Researcher: The target is the dihydroorotate dehydrogenase electron transfer subunit from the TACK group, possibly one domain of it: MYKKGVLEEVEEINENVRLFKIKHEISADPGQYILIWAPGIGEAPFSISDLYEDVFELLIAKKGKVTGYLFERKPNDIIRFRGPYGRGFSIVKGRAMLIGGGYGAAPFPLLMRRLKEVGSRVDVFLGFKDRGSAIKLKILESMAEKIVITTEDGSMGVKGVITDVIPDSGYDLAYICGKERMAYEILRKIKIDAEVSLERIMRCGLGICGSCALNGFRVCVDGPVFRGKDLMISGEFGKFWRGMNGRKEPI

The starting nanobody is: QVQLQESGGGLVQPGGSLRLSCAASGLTFSYHTMGWFRQAPGKEREFVAMITSDDDSTDYADSVKGRFTISRDNGKNTVYLQMDSLKPEDTAVYYCAASKYDWPGVREPELYSSWGQGTQVTVSS

Predicted structure:
Amino acid sequence: MYKKGVLEEVEEINENVRLFKIKHEISADPGQYILIWAPGIGEAPFSISDLYEDVFELLIAKKGKVTGYLFERKPNDIIRFRGPYGRGFSIVKGRAMLIGGGYGAAPFPLLMRRLKEVGSRVDVFLGFKDRGSAIKLKILESMAEKIVITTEDGSMGVKGVITDVIPDSGYDLAYICGKERMAYEILRKIKIDAEVSLERIMRCGLGICGSCALNGFRVCVDGPVFRGKDLMISGEFGKFWRGMNGRKEPI
Amino acid sequence: QVQLQESGGGLVQPGGSLRLSCAASGLTFSYHTMGWFRQAPGKEREFVAMITSDDDSTDYADSVKGRFTISRDNGKNTVYLQMDSLKPEDTAVYYCAASKYDWPGVREPELYSSWGQGTQVTVSS
């Protein structure tokens, strides 16, 4: 039962990342995701980036066959999707710290919109490999109080990784999006309550197949957003992933 | 609604000094990186100096290191550029700018969202 959205616009963000504007009325919380079906190829999950009127946006990096299919789409093409699914971020009133790695910042526009609606102040910390992979979204600039960028090679912003620049306190909630290893290292360093958006293999979106398992959770229905405390009490987070057969494999 | 107003420009002899000021309003000054840029006739706007919001870290273009000093007074919502040992090649319109990007080395003009009108500095030989 796929919904049909009309692709209205594709904006190139950098050579590997595009912003897709899709016409279809949906209701979603920041941190929720949809599954897009690529005919003859398969499905992949995408976080809702922004949402207004009858348009939603996806920030998509070219990574594989489904994203390759999407990068070949043109305005007025039909995009088939299901969802939204999962639990989104809670919306703190106070000072929020948003920490993103790469395109993991995808849910930040909608999240910041909801944070600003309750009067919260938002500082954004973004980590990239280099200048060419950097993602600068005008909407983040318009809504954030402060933006800090790191690049591993120092070609833009502060040379290093995001843990080199984030404060360990002074915020009511930290919002972490990106690779699981990055999230693990952040959680080890900060003294701030945190929520983390996880990315695991997702096949069904309904909690049935077990491909998304972590610490007895099913990321597709129990997450993708989890409290940092719940993640850190297991020996699995940040160290293992599960293959298509459900077995633990080292990262 | 953001306004940046430069002052302190003028005509000066080589080796002389000037102090530029930039008064800011319509923004939370203590949260903004402040920068100075300059543009000579027929040339692109170039970075001169910047100062961060949190710890007052600074960065300078190589051409002005050791001669120019940027500072800020958050109580007056004002950023300063002390220019010493001025040379004819320092002749330009100097612009104050503000950015939400906050690290030492915010040099790119496109990262600055607010700009002043500029003040002329002329160093005559």

How does it sit?

Modeller: The structures and binding effects here are all predicted, not measured. Numbering is sequential along each chain, not an antibody scheme.

CDR3 dominates. Binder K100 and D102 form backbone hydrogen bonds with target strand residue I147, while binder Y101, W103 and L111 cover a largely hydrophobic patch spanning target I147–I149 and M156–V158. Binder D54 and E108 form salt bridges with target K146 and R131, respectively.

Researcher: What do Y31→F and D102→N do?

Modeller: They are predicted to be neutral. In CDR1, ring 31 shifts from target R121 to E145, while binder N102 keeps aspartate's contacts, suggesting that this charge is dispensable. The starting sequence remains the working design.

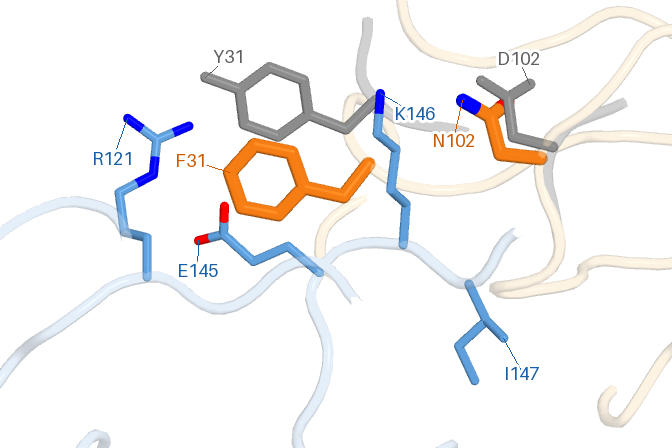
Y31→F and D102→N, old side chains gray and new orange, with target R121, E145, K146 and I147 in blue. Dashes in these pictures mark polar contacts in a single prediction; the discussion ignores those that don't recur across predictions.

Researcher: And K100→R with Y101→D?

Modeller: The predicted effect is strongly negative. Binder K100 hydrogen-bonds to the backbone of target E141, S142 and A144 at a helix end, and Y101 lies against target E141, I147 and I149. The mutant cannot be placed reliably, but arginine may fit poorly and aspartate may repel E141.

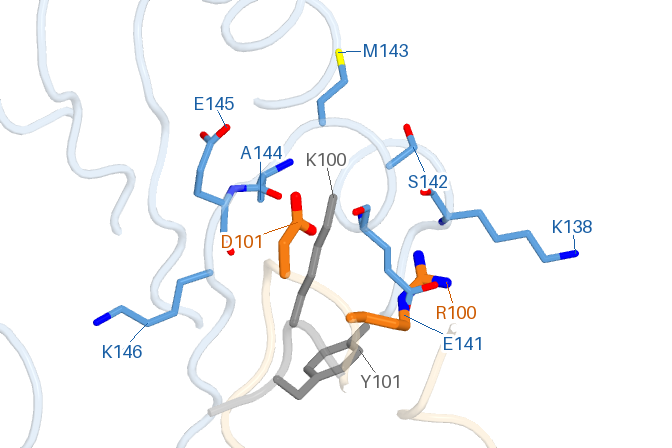
K100→R and Y101→D overlaid on the earlier pose, near target E141, S142 and A144.

Researcher: What about Y31→R and D54→E?

Modeller: This mutant outperforms the start in silico and becomes the working design. Binder R31 trades packing on target R121 for a salt bridge with D123, despite the target's positive R95 and R121 nearby. In CDR2, E54 preserves the bridge to target K146. The new charge pair plausibly helps, though neither substitution is isolated.

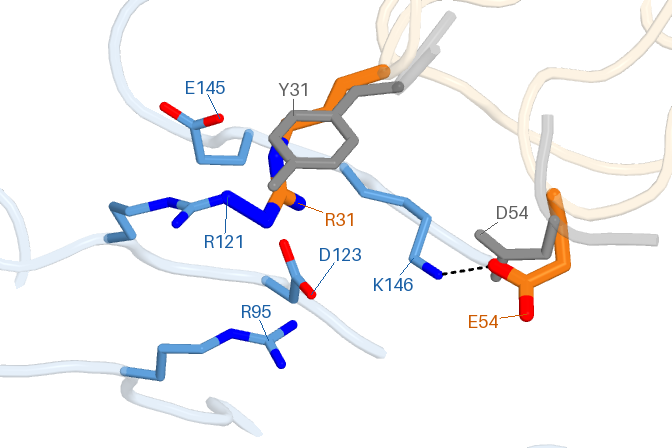
Y31→R and D54→E with target R95, R121, D123 and K146.

Researcher: How do K100→L, D102→L and W103→Q fare?

Modeller: They are predicted to be highly deleterious, leaving no dependable binding geometry. Leucine cannot make binder K100's side-chain hydrogen bonds, and glutamine probably replaces tryptophan poorly against target V148, I149 and G157.

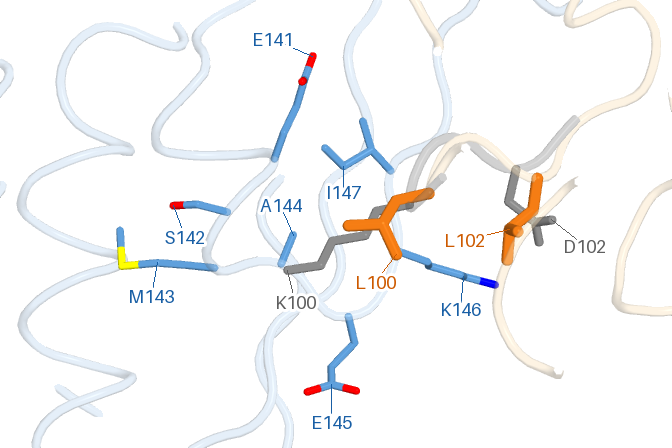
K100→L and D102→L beside target E141 through I147.

Researcher: Suppose we take E54→R, Y101→R and E108→D.

Modeller: That mutant underperforms badly in silico, and its placement is uncertain. Binder R54 would face target K146 with a like charge, R101 would bring charge to the target's isoleucines, and the shorter D108 might not reach target R131.

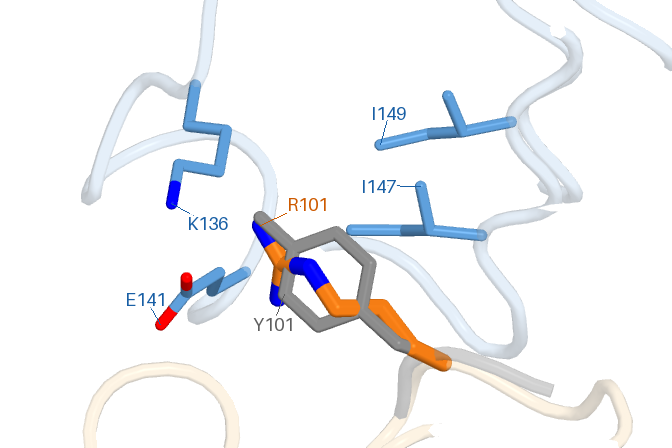
Y101→R superimposed on the earlier pose, with target E141, I147 and I149.

Researcher: What happens with K100→N and E110→Y?

Modeller: The predicted effect is negative. Binder N100 still bonds to the backbone of target E141 and A144 but loses S142 and the packing against A144. In CDR3, E110 only grazes target E141, whereas Y110 rests on target K136. Lysine's reach and charge may suit the helix end better, though Y110 could share the blame.

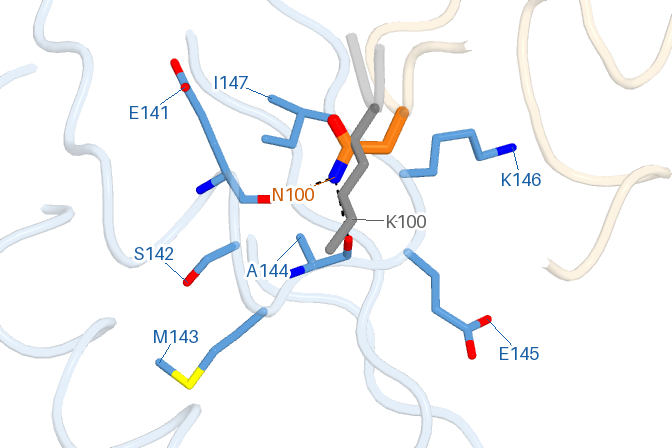
K100→N with target E141, S142, A144 and I147.

Researcher: And E54→Y plus D102→T?

Modeller: A large loss is predicted, with no trustworthy pose. Tyrosine forfeits the salt bridge to target K146, and branched threonine might disturb the backbone pairing with target I147.

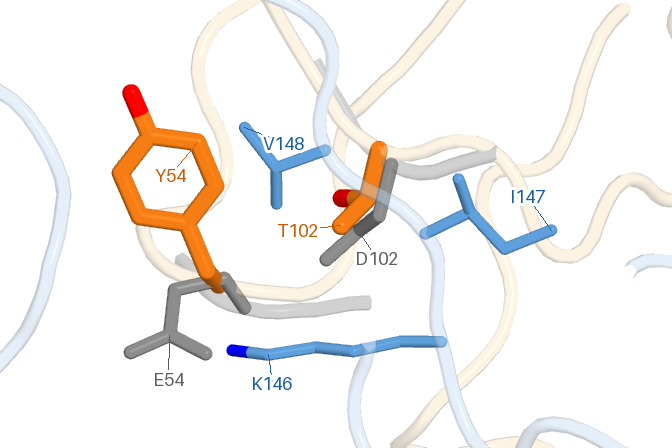
E54→Y and D102→T near target K146, I147 and V148.

Researcher: What of E110→Q, L111→F and S113→Y?

Modeller: These CDR3 substitutions are predicted to be beneficial and are carried forward. L111 in the working design touches target K136; the larger F111 also reaches M156, which may explain the gain. Binder Q110 merely brushes K136, position 113 makes no lasting contact either way, and binder K100 loses its packing against target A144.

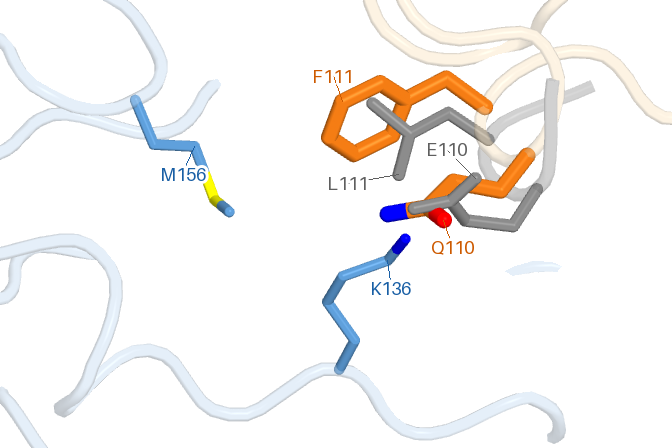
L111→F and E110→Q with target K136 and M156.

Researcher: How about R31→H, D102→L and W103→F?

Modeller: The predicted effect is sharply negative, and the binding mode is unresolved. Binder R31 by now bridges target D123 and E145, which mostly uncharged histidine would struggle to do. Phenylalanine also offers the hydrophobic patch less surface than tryptophan.

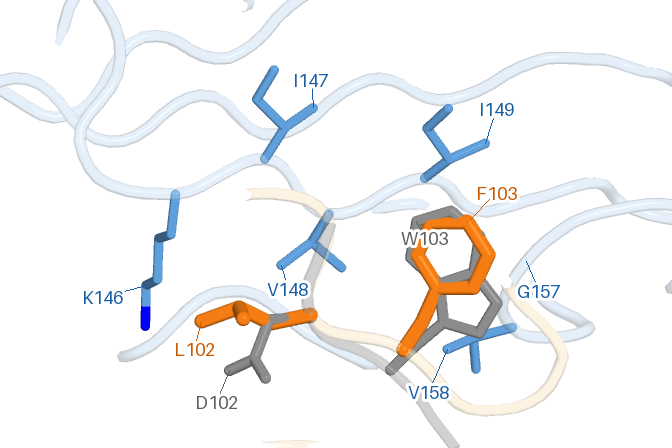
W103→F and D102→L with target K146 through I149, G157 and V158.

Researcher: And Y101→A, D102→G and F111→L?

Modeller: Together they are predicted to be severely deleterious. No pose is convincing, but they remove the rings covering target I147, I149 and M156, and glycine may loosen CDR3.

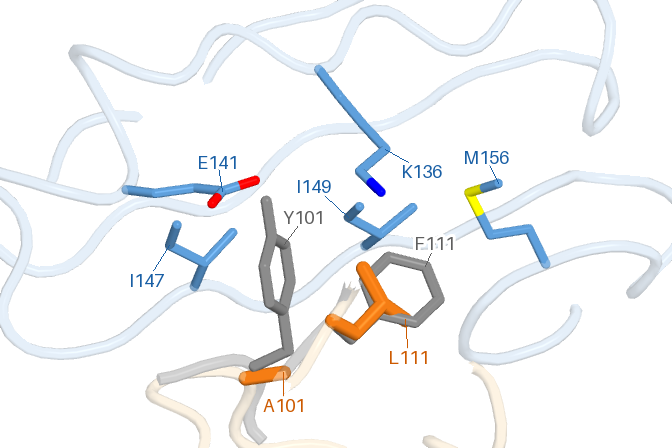
Y101→A and F111→L overlaid on the earlier pose, near target K136, I147, I149 and M156.

Researcher: What comes of Y101→F, W103→Y and F111→Y?

Modeller: The mutant underperforms by a wide margin in silico. On the target, F101 loses I149, Y103 loses V158, and Y111 loses M156 while scarcely meeting K136. The salt bridges from binder R31 to target E145 and binder E108 to target R131 also disappear. New contacts from binder H32, K100 and P104 apparently cannot compensate, so aromatic character alone seems insufficient.

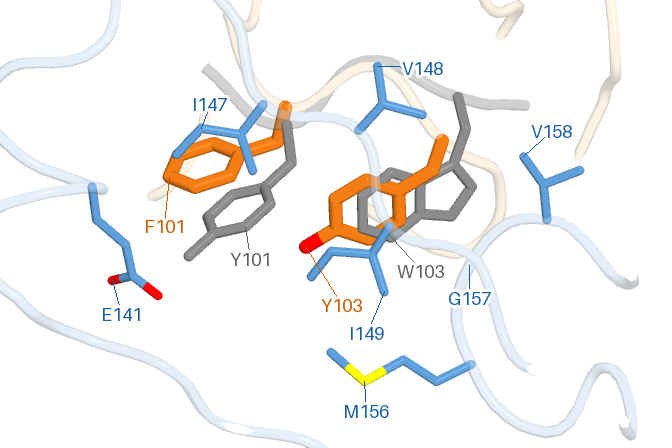
W103→Y and Y101→F with target E141, I147, I149 and V158.

Researcher: What about R31→Y with W103→F?

Modeller: The predicted effect is strongly negative. Binder Y31 leans on target R121 in place of both salt bridges. Binder F103 keeps target I149 and G157 but misses V148 and V158. Either loss could matter.

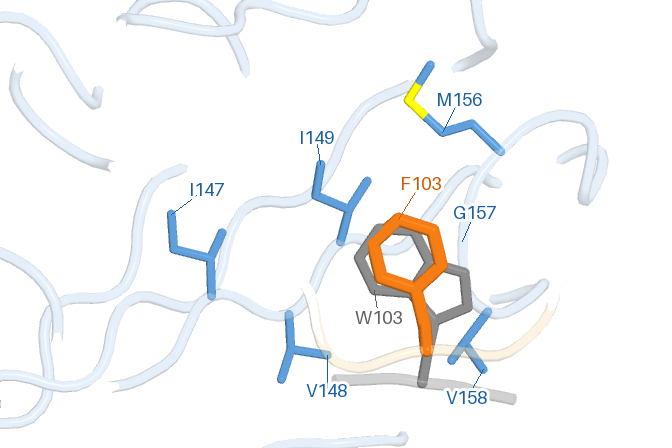
W103→F with target V148, I149, G157 and V158.

Researcher: And R31→Y with Y113→S?

Modeller: This pair is predicted to be deleterious. Binder Y31 lies against target R121 and E145 without salt bridges, and position 113 still lacks a stable contact, making arginine's removal the likelier cause. The previous mutant's steeper fall hints that W103→F carries its own cost.

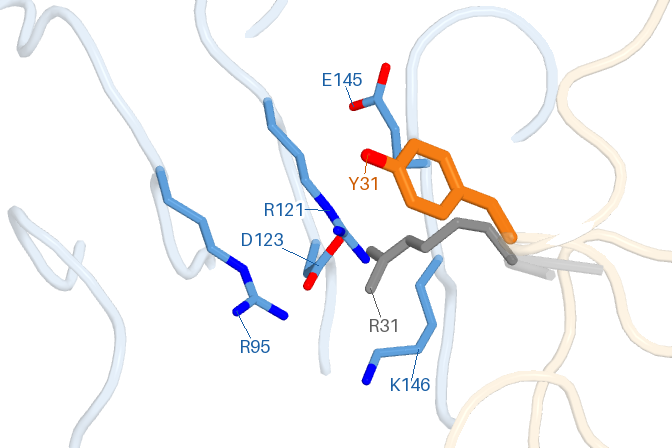
R31→Y among target R95, R121, D123 and E145.

Researcher: How do Y101→R and F111→I compare?

Modeller: They fall far below the working design in silico, with no reliable placement. Arginine probably suits target I147 and I149 poorly, and isoleucine may not span target K136 and M156 as phenylalanine does.

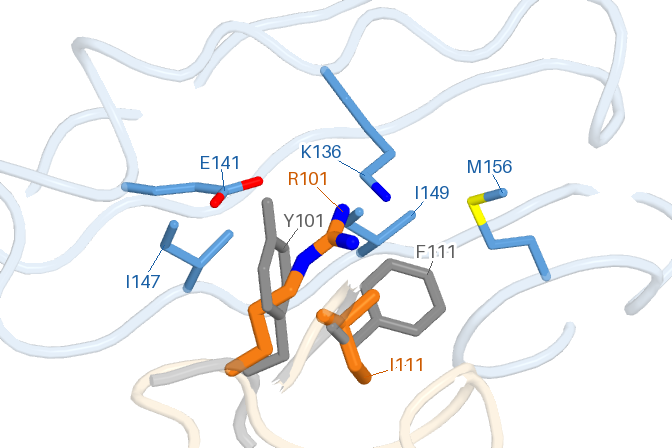
Y101→R and F111→I superimposed on the earlier pose, with target K136, I147, I149 and M156.

Researcher: What do D102→W and Q110→D do?

Modeller: Their predicted effect is positive, and both join the working design. Binder W102 retains the contact with target K146 and the backbone bond to I147, and adds packing on V148. Binder W103 exchanges target V148 and V158 for M156. Binder D110 turns a glancing contact with target K136 into a backbone hydrogen bond. The extra ring, that bond or both may help.

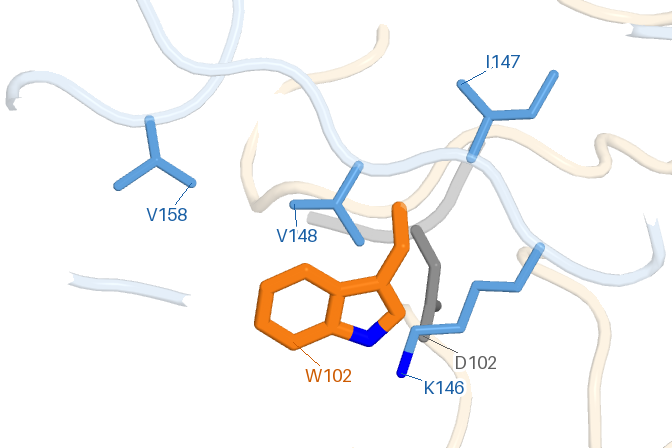
D102→W with target K146, I147, V148 and V158.

Researcher: Which design is best overall?

Modeller: The one carrying Y31→R, D54→E, D102→W, E110→D, L111→F and S113→Y. It far outperforms the start in silico, with a confidently predicted interface: QVQLQESGGGLVQPGGSLRLSCAASGLTFSRHTMGWFRQAPGKEREFVAMITSEDDSTDYADSVKGRFTISRDNGKNTVYLQMDSLKPEDTAVYYCAASKYWWPGVREPDFYYSWGQGTQVTVSS

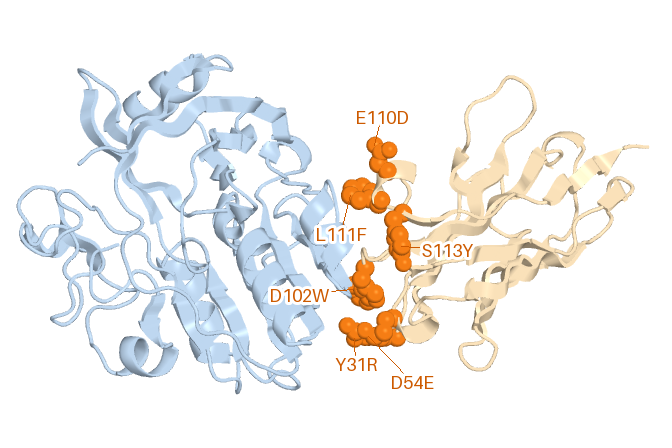
The whole final complex, target pale blue and binder pale orange, with side chains that differ from the start as orange spheres.

Researcher: What does this target want from a binder?

Modeller: The predictions favor a CDR3 that pairs its backbone with target I147 and offers lysine at 100 to the neighboring helix end. Large aromatics, binder Y101, W102, W103 and F111, cover the target surface around I147–I149 and M156. Complementary charges surround them: binder R31 for target D123 and E145, E54 for target K146, and E108 for target R131. Binder positions 102 and 110 accept several side chains.

The predictions disfavor replacing K100, putting charge at 101, shrinking the rings or giving up the salt bridges. Because every mutant combines substitutions, these single-position preferences remain inferences.